Scientist: Which surface does this 88-residue minibinder cover? Its target is a bacterial 6-phosphogluconate dehydrogenase NADP-binding domain-containing protein.

Target sequence: MTTIGFVGLGDMGSKMVPHLVKSGHRVIVYDVIGSRLEAMVDAGAEPADSPAGAARDAAVVISAVMSGDIQTAHLGPTGILAGLRPGSLLAVLSTTTPQLLQSIAASMPEGTHLVDAPLVGGVRYAADAALTILLAGPDAAVAIAEPVLSTFGEVVRVGPLGAGVAQKLITNVVVMAAEAGLREALDLADILGQPYETTLELLARGPMAAVTHRALDRDNPRAIRDSAVDFDVLIDAGGEGNLPISAAGRARLWAATKSGPPAPVFFDLTTHTTALPQFRS

Starting binder: SKLEKVAEDLENTVDYFLYKLGDQLAEVIRAAYAKKSDDDDEEEFEEKMMKDMMKVIAYQLGDFGFGLERVAGKLEKVLKEMADDDDN

Here is the predicted structure of the unmutated complex.
């Protein structure tokens, strides 16, 4: 039994916390959304009033906030770092930049440990405890983190602190280019007067099947804006001029977010909602 | 141009802030009404919901502030590069 703080109870975190509870851990959770806290309390977790509160009694603190929320959740006045106790470990699972991870590292309280451990796999993989965890950090910190993180799936040791963040950004170049490419393929279908249904069926039969099926999943809660922000993160890390495919994909996804109310979700990449303006119905 | 890219980053920072704020406030409101009963004290119900909404607003304003600092840093870097190029 280990006391674990868990900050971020969105789509991923809400599927991960129950695995820790079932493993016999005491889990103290926080999210700014009260109903998310209540759902995790119903699953056997204990609520905290702040990220710092979730960290105060924990030997291991896991952060799984959205990439846009990382700075406030860690470095804010009531952020995780304000509550870390000597000897405890912070595992940063969120997608972030090397620079922001370094800022967290520089602010870590004396006597605390830090790893980065980004996730590969979506909400369904989280629910099945079938994630791949890209664990990085000093040997001592890894030894503390690995038994806990193995609850969520396969832990892959990828190097010293920051290597997990780096590998997540590197692999996201391809994943997110494929997402933007799917939208662009449908833009070309509009230009050439071809039906989306035929294009999507053909894409689902080939090497893009996984991306196509993810985009067609009406239950996928991911907003296009979240992918657009993740493009911003990797371009900030690599330098604007060094990643031309990512720069073009970023521009296309941010343009897709401007399709108007309601805010588009991932399924909308497959519809005329996010088409080029001249083809929107 | 590099200045146009910074302006684009600012626009996207504002857009994401407004999206996240709206999304999280809607979630608070939906969750509150999903659990509301006719027997609930109306003033207590409204006070709790307002408290939860204020937590979201404060959190997202804090995050927005960090986003603006990031954009301001990029702008400063671009302006220094333009000044150095003019001197050369």
């Amino acid at each position: 039994m280990t006391t674990i703080g868990f900050v971020g109870l969105g789509d991923m975190g809400s599927k991960m916390v129950p695995h820790l509870v079932k493993s016999g851990h005491r889990v103290i959770v926080y999210d700014v959304i009260g109903s998310r806290l209540e759902a995790m309390v119903d699953a056997g977790a204990e609520p905290a009033d702040s990220p710092a509160g979730a960290a105060r009694d924990a030997a291991v603190v896991i952060s799984a906030v959205m990439s846009g929320d990382i700075q406030t959740a860690h470095l804010g006045p009531t952020g995780i770092l304000a509550g870390l106790r000597p000897g405890s470990l912070l595992a940063v699972l969120s997608t972030t930049t090397p620079q922001l991870l370094q800022s967290i590292a520089a602010s870590m309280p004396e006597g605390t440990h830090l790893v980065d451990a980004p996730l590969v796999g979506g909400v369904r993989y989280a629910a099945d405890a079938a994630l791949t965890i890209l664990l990085a950090g000093p040997d001592a910190a890894v030894a503390i983190a690995e038994p806990v993180l193995s609850t969520f799936g396969e832990v892959v040791r990828v190097g010293p602190l920051g290597a997990g963040v780096a590998q997540k950004l590197i692999t996201n170049v391809v994943v997110m280019a494929a997402e933007a490419g799917l939208r662009e393929a449908l833009d070309l279908a509009d230009i050439l007067g071809q039906p989306y249904e035929t294009t999507l069926e053909l894409l689902a039969r080939g090497p893009m099947a996984a991306v196509t099926h993810r985009a067609l999943d009406r239950d996928n809660p991911r907003a296009i804006r979240d992918s657009a922000v993740d493009f911003d993160v990797l371009i900030d890390a690599g330098g604007e001029g060094n990643l031309p495919i990512s720069a073009a994909g970023r521009a296309r996804l941010w343009a897709a977010t401007k399709s108007g109310p309601p805010a588009p979700v991932f399924f909308d990449l497959t519809t005329h909602t996010t088409a080029l303006p001249q083809f929107r119905s | 141009s590099k200045l146009e890219k910074v302006a684009e980053d600012l626009e996207n920072t504002v857009d994401y802030f407004l999206y996240k704020l709206g999304d999280q406030l809607a979630e608070v409101i939906r969750a509150a009404y999903a659990k509301k009963s006719d027997d609930d004290d109306e003033e207590e119900f409204e006070e709790k919901m307002m408290k939860d909404m204020m937590k979201v607003i404060a959190y997202q304003l804090g995050d927005f502030g960090f986003g603006l600092e990031r954009v301001a840093g990029k702008l400063e870097k671009v302006l220094k590069e333009m000044a150095d190029d003019d001197d050369n």

Colleague: A mostly helical surface, with nonpolar patches among charged residues. The binder's first helix lies against target W254, V229 and R225 and reaches I33, R36 and E38. Its second covers target V32, D69, Q71 and T72. None of these binders has been made or assayed, so structures and outcomes alike are predictions.

Scientist: What does K48→D/G62→A do in the binder's second helix?

Colleague: Predicted affinity is essentially unchanged, so the starting design stays. Position 48 loses a faint contact with target E38, and alanine only grazes target T72, as glycine does. Binder N12 gains a hydrogen bond to target K258, without evident benefit.

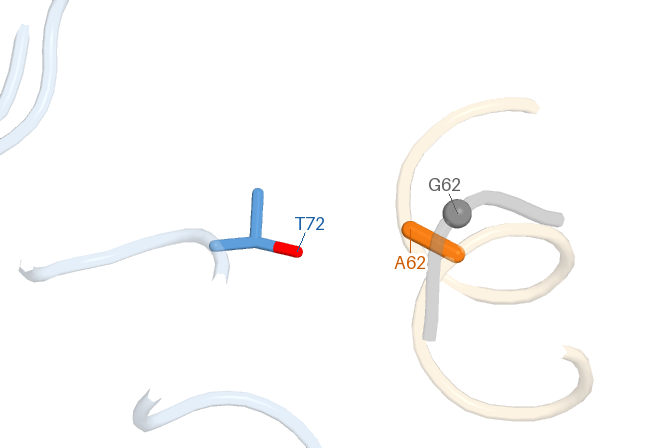
Binder G62→A beside target T72, with the old side chain gray, the new one orange and target residues blue. The close-ups each come from a single predicted structure, whose polar contacts are dashed; the text counts only contacts that most of the models share.

Scientist: And N12→I, in the first helix?

Colleague: It underperforms in silico. Asparagine rests against target W254, but the isoleucine candidate cannot be placed reliably. A polar side chain may suit this spot better.

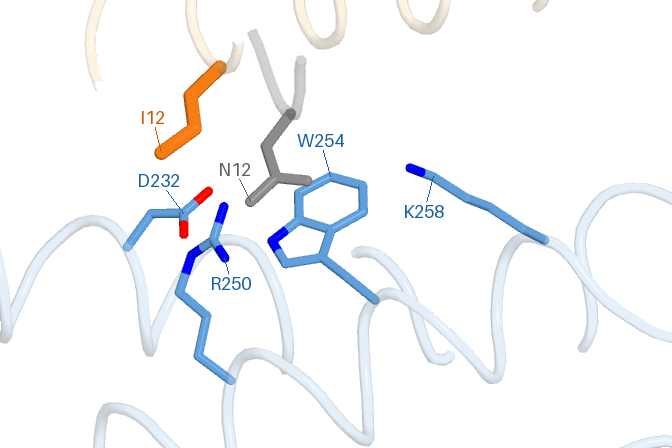
Binder N12→I with target D232, R250, W254 and K258.

Scientist: What about K35→Y, further along that helix?

Colleague: Predicted affinity is lower. Lysine forms a salt bridge with target E38, which neutral tyrosine cannot do. That may explain the decline, although the new binding arrangement is uncertain.

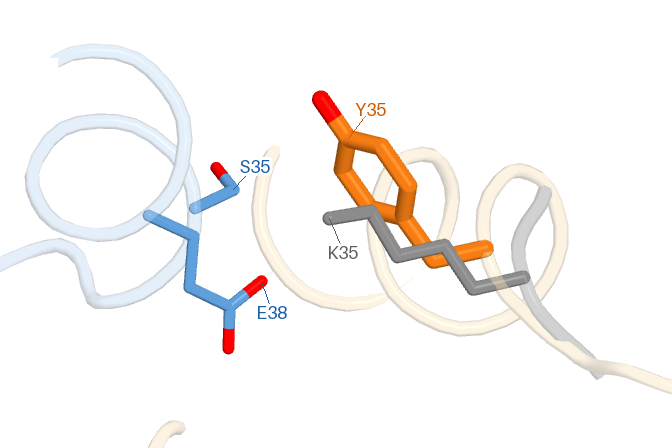
Binder K35→Y near target S35 and E38.

Scientist: How does D52→E fare in the second helix?

Colleague: It is predicted to bind more tightly and becomes the best design so far. Aspartate has no lasting contact, whereas glutamate, one methylene longer, hydrogen-bonds to the backbone of target G34. The bond from binder N12 to target K258 also appears, but it brings no gain in the first candidate, so the extra reach is the likelier cause.

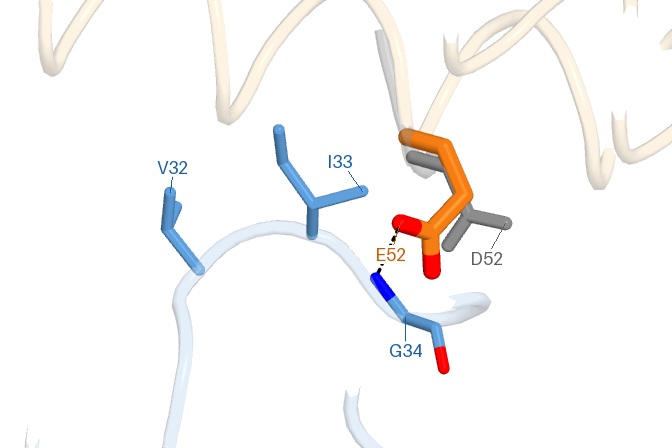
Binder D52→E with target V32, I33 and G34.

Scientist: With E52 in place, what comes of D15→W/Y16→T in the first helix?

Colleague: The predicted effect is negative. Tryptophan leans on target K258, replacing aspartate's salt bridge to R225. Threonine only skims target R225, V229 and W254, where tyrosine nestles and hydrogen-bonds to D226. Elsewhere, new salt bridges join binder E11 and K20 to target K258 and D69, respectively, while binder Y19 leaves target A223 and binder R70 leaves target D236. Neither substitution can be blamed alone.

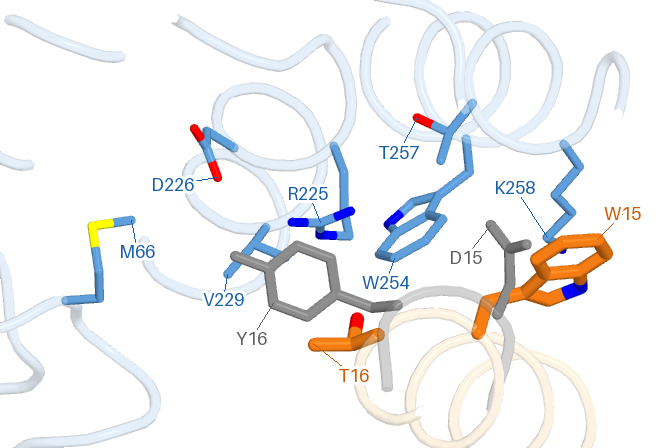
Binder D15→W/Y16→T with target R225, D226, V229, W254 and K258.

Scientist: And K20→G/E27→D, on the same helix?

Colleague: Predicted affinity decreases sharply, and the model gives no dependable complex. Before the change, binder K20 has no persistent partner, while E27 lies against target I33 and forms a salt bridge with R36. Aspartate may fall short of that arginine, and glycine may destabilize the helix.

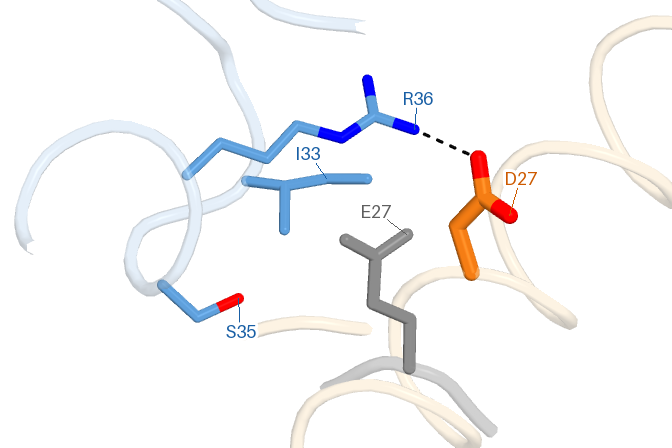
Binder E27→D near target I33, S35 and R36.

Scientist: What happens with Q60→R in the second helix?

Colleague: It performs about equally in silico and is set aside. Glutamine makes no regular contact, while arginine forms a salt bridge with target D69. The contacts don't explain why that adds so little.

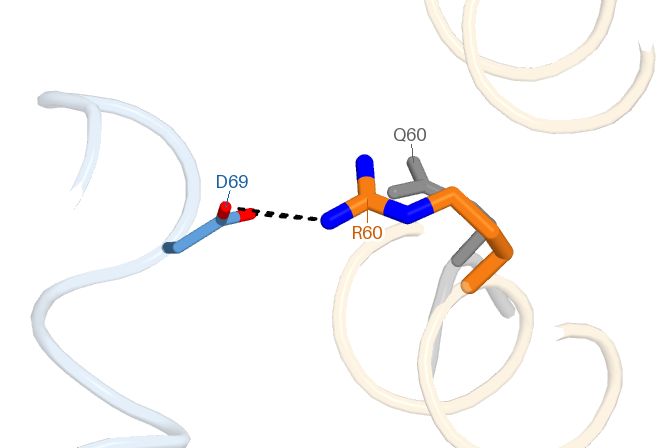
Binder Q60→R beside target D69.

Scientist: What about E27→Q/E52→L, one in each helix?

Colleague: This candidate is predicted to bind far more weakly, and its placement is unresolved. Glutamine lacks the charge that pairs with target R36, and leucine's side chain cannot hydrogen-bond to target G34. Either loss could contribute.

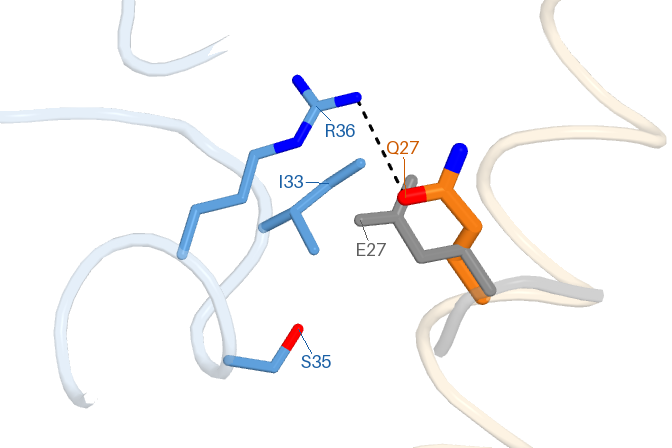
Binder E27→Q with target I33, S35 and R36.

Scientist: And E27→H/Y59→T?

Colleague: Predicted affinity is much lower, with no trustworthy geometry to inspect. Histidine cannot supply glutamate's negative charge for target R36. In the second helix, threonine is probably too small to cover target V32 and D69 as tyrosine does. The effects cannot be separated here.

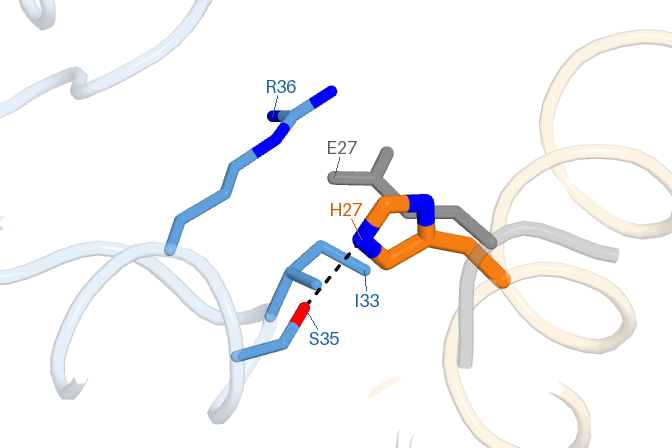
Binder E27→H beside target I33, S35 and R36.

Scientist: What does D63→T do in the second helix?

Colleague: Predicted affinity increases, so T63 joins E52 in the best design so far. Aspartate sits close to target D69, another negative charge. Neutral threonine only brushes target G68, D69 and T72, which suggests that the gain comes from relieving repulsion.

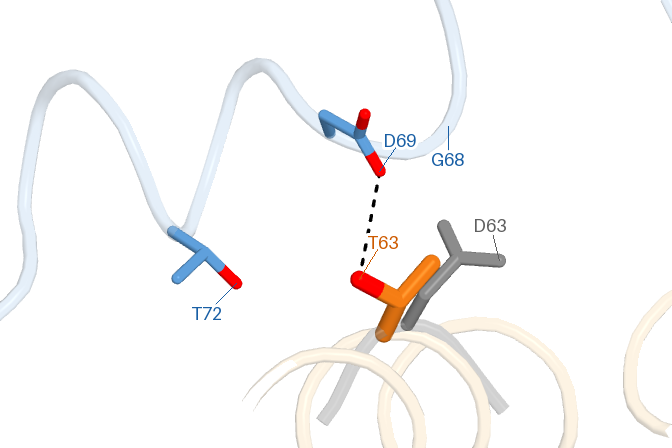
Binder D63→T with target G68, D69 and T72.

Scientist: How does E27→Y fare on that background?

Colleague: It underperforms in silico by a wide margin. Tyrosine preserves the contact with target I33 but loses the salt bridge to R36. As a lone substitution, it shows that position 27 matters in the predictions, probably through that charge pairing.

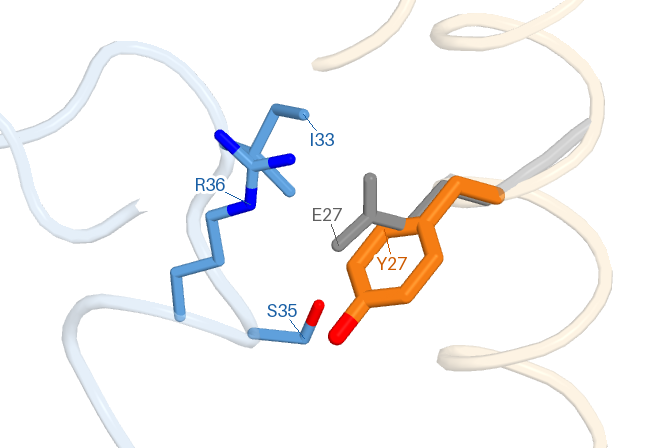
Binder E27→Y near target I33, S35 and R36.

Scientist: And E52→V?

Colleague: Predicted affinity decreases. Valine makes only glancing contact with target G34, and the hydrogen bond is gone. Together with the aspartate result, this suggests that the position needs both length and a polar tip.

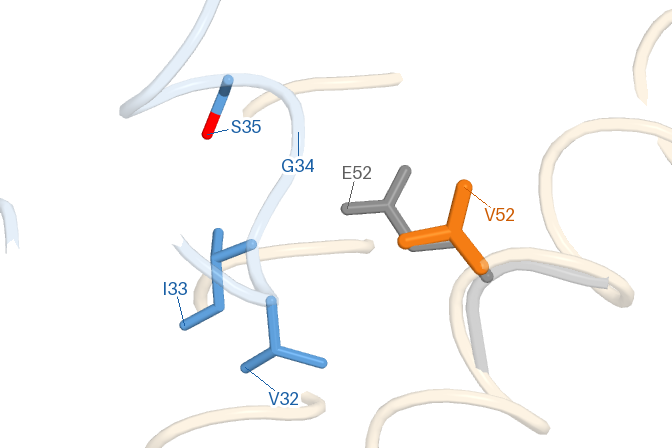
Binder E52→V with target V32, I33, G34 and S35.

Scientist: What about Q60→R/F66→D, both in the second helix?

Colleague: The pair outperforms the best design so far in silico, and both are kept. Arginine again pairs with target D69. Where phenylalanine simply rests on target Q71 and T72, aspartate stays against Q71 and hydrogen-bonds to both, including the T72 backbone. Binder K20 now meets target M66 and forms a salt bridge with D226, and binder T63 settles against target D69. Q60→R alone is neutral in an earlier design, which points to D66 or the combination, though no candidate isolates F66→D.

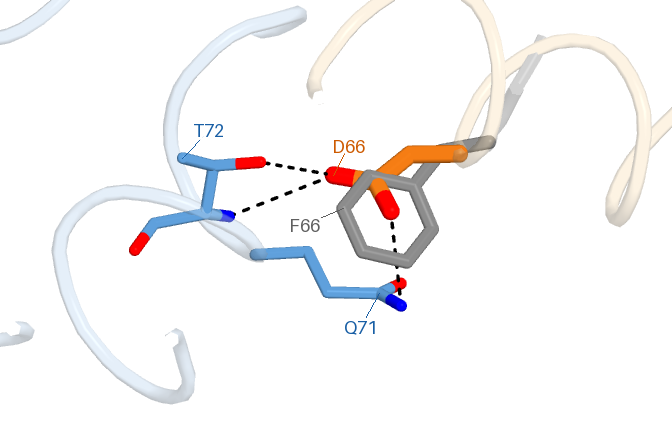
Binder F66→D beside target Q71 and T72.

Scientist: What does K48→D do by itself?

Colleague: The predicted effect is neutral, and lysine stays. Neither residue holds a contact with the target in this design, which may be why reversing the charge matters little.

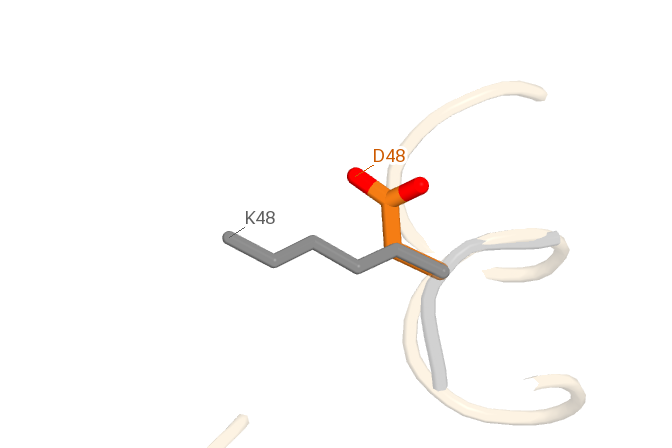
Binder K48→D, with no target residue near enough to draw.

Scientist: And V78→A, late in the second helix?

Colleague: Predicted affinity holds roughly level, so valine remains. Neither side chain consistently reaches the target, leaving little at the interface to lose or gain.

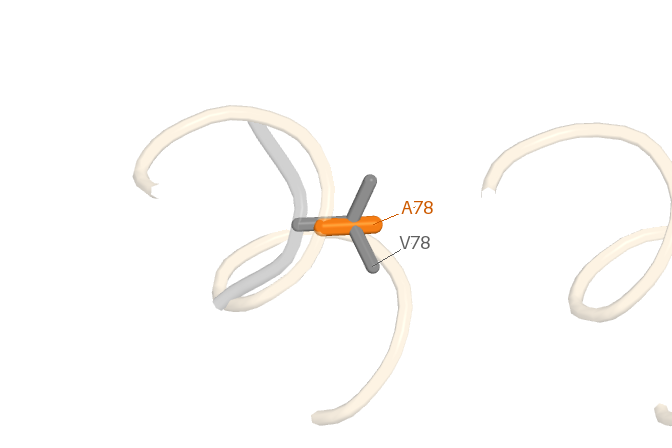
Binder V78→A, with no target residue in drawing range.

Scientist: What about M53→L, in the same helix?

Colleague: It is predicted to bind about as tightly and is not adopted. Neither methionine nor leucine engages the target steadily. Binder K55 gains contact with target V32 while binder Y16 loses it with target W254, changes that may offset each other.

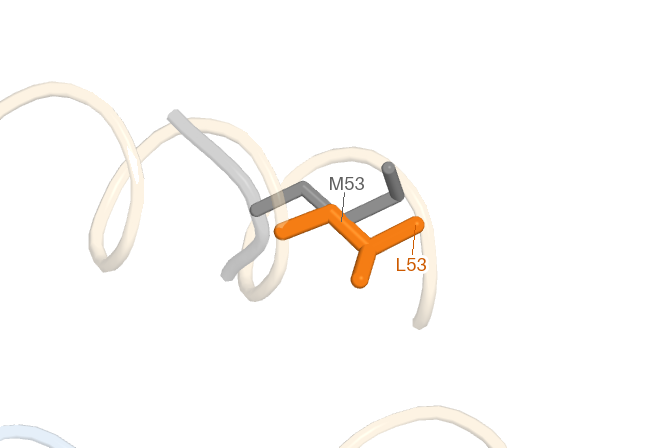
Binder M53→L, with no target residue close enough to show.

Scientist: Which design comes out best overall?

Colleague: The one carrying D52→E/Q60→R/D63→T/F66→D. Its predicted affinity is far higher than the starting binder's, and its interface is modelled with confidence.

Its sequence: SKLEKVAEDLENTVDYFLYKLGDQLAEVIRAAYAKKSDDDDEEEFEEKMMKEMMKVIAYRLGTFGDGLERVAGKLEKVLKEMADDDDN

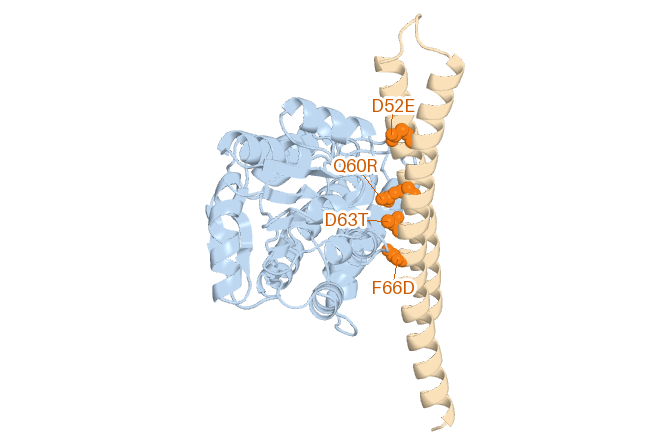
The final complex, with the target pale blue, the binder pale orange and side chains that differ from the start as orange spheres.

Scientist: So what does this target want from a binder?

Colleague: The predictions favor glutamate at binder position 27, facing target I33 and R36, and at 52, where it reaches the backbone of target G34. Around target D69, Q71 and T72, they favor neutral threonine at binder position 63, plus a hydrogen-bonding aspartate at 66 together with arginine at 60.

They also support keeping the binder's polar N12 by target W254 and its positive K35 by target E38. The binder's acidic D15 and aromatic Y16 and Y59 look worth preserving too, though that evidence comes from paired substitutions.

They argue against an acid at binder position 63, close to target D69, and against shortening or neutralizing the glutamates at 27 and 52. Substitutions at positions 48, 53 and 78, which lack stable target contacts, offer little predicted benefit.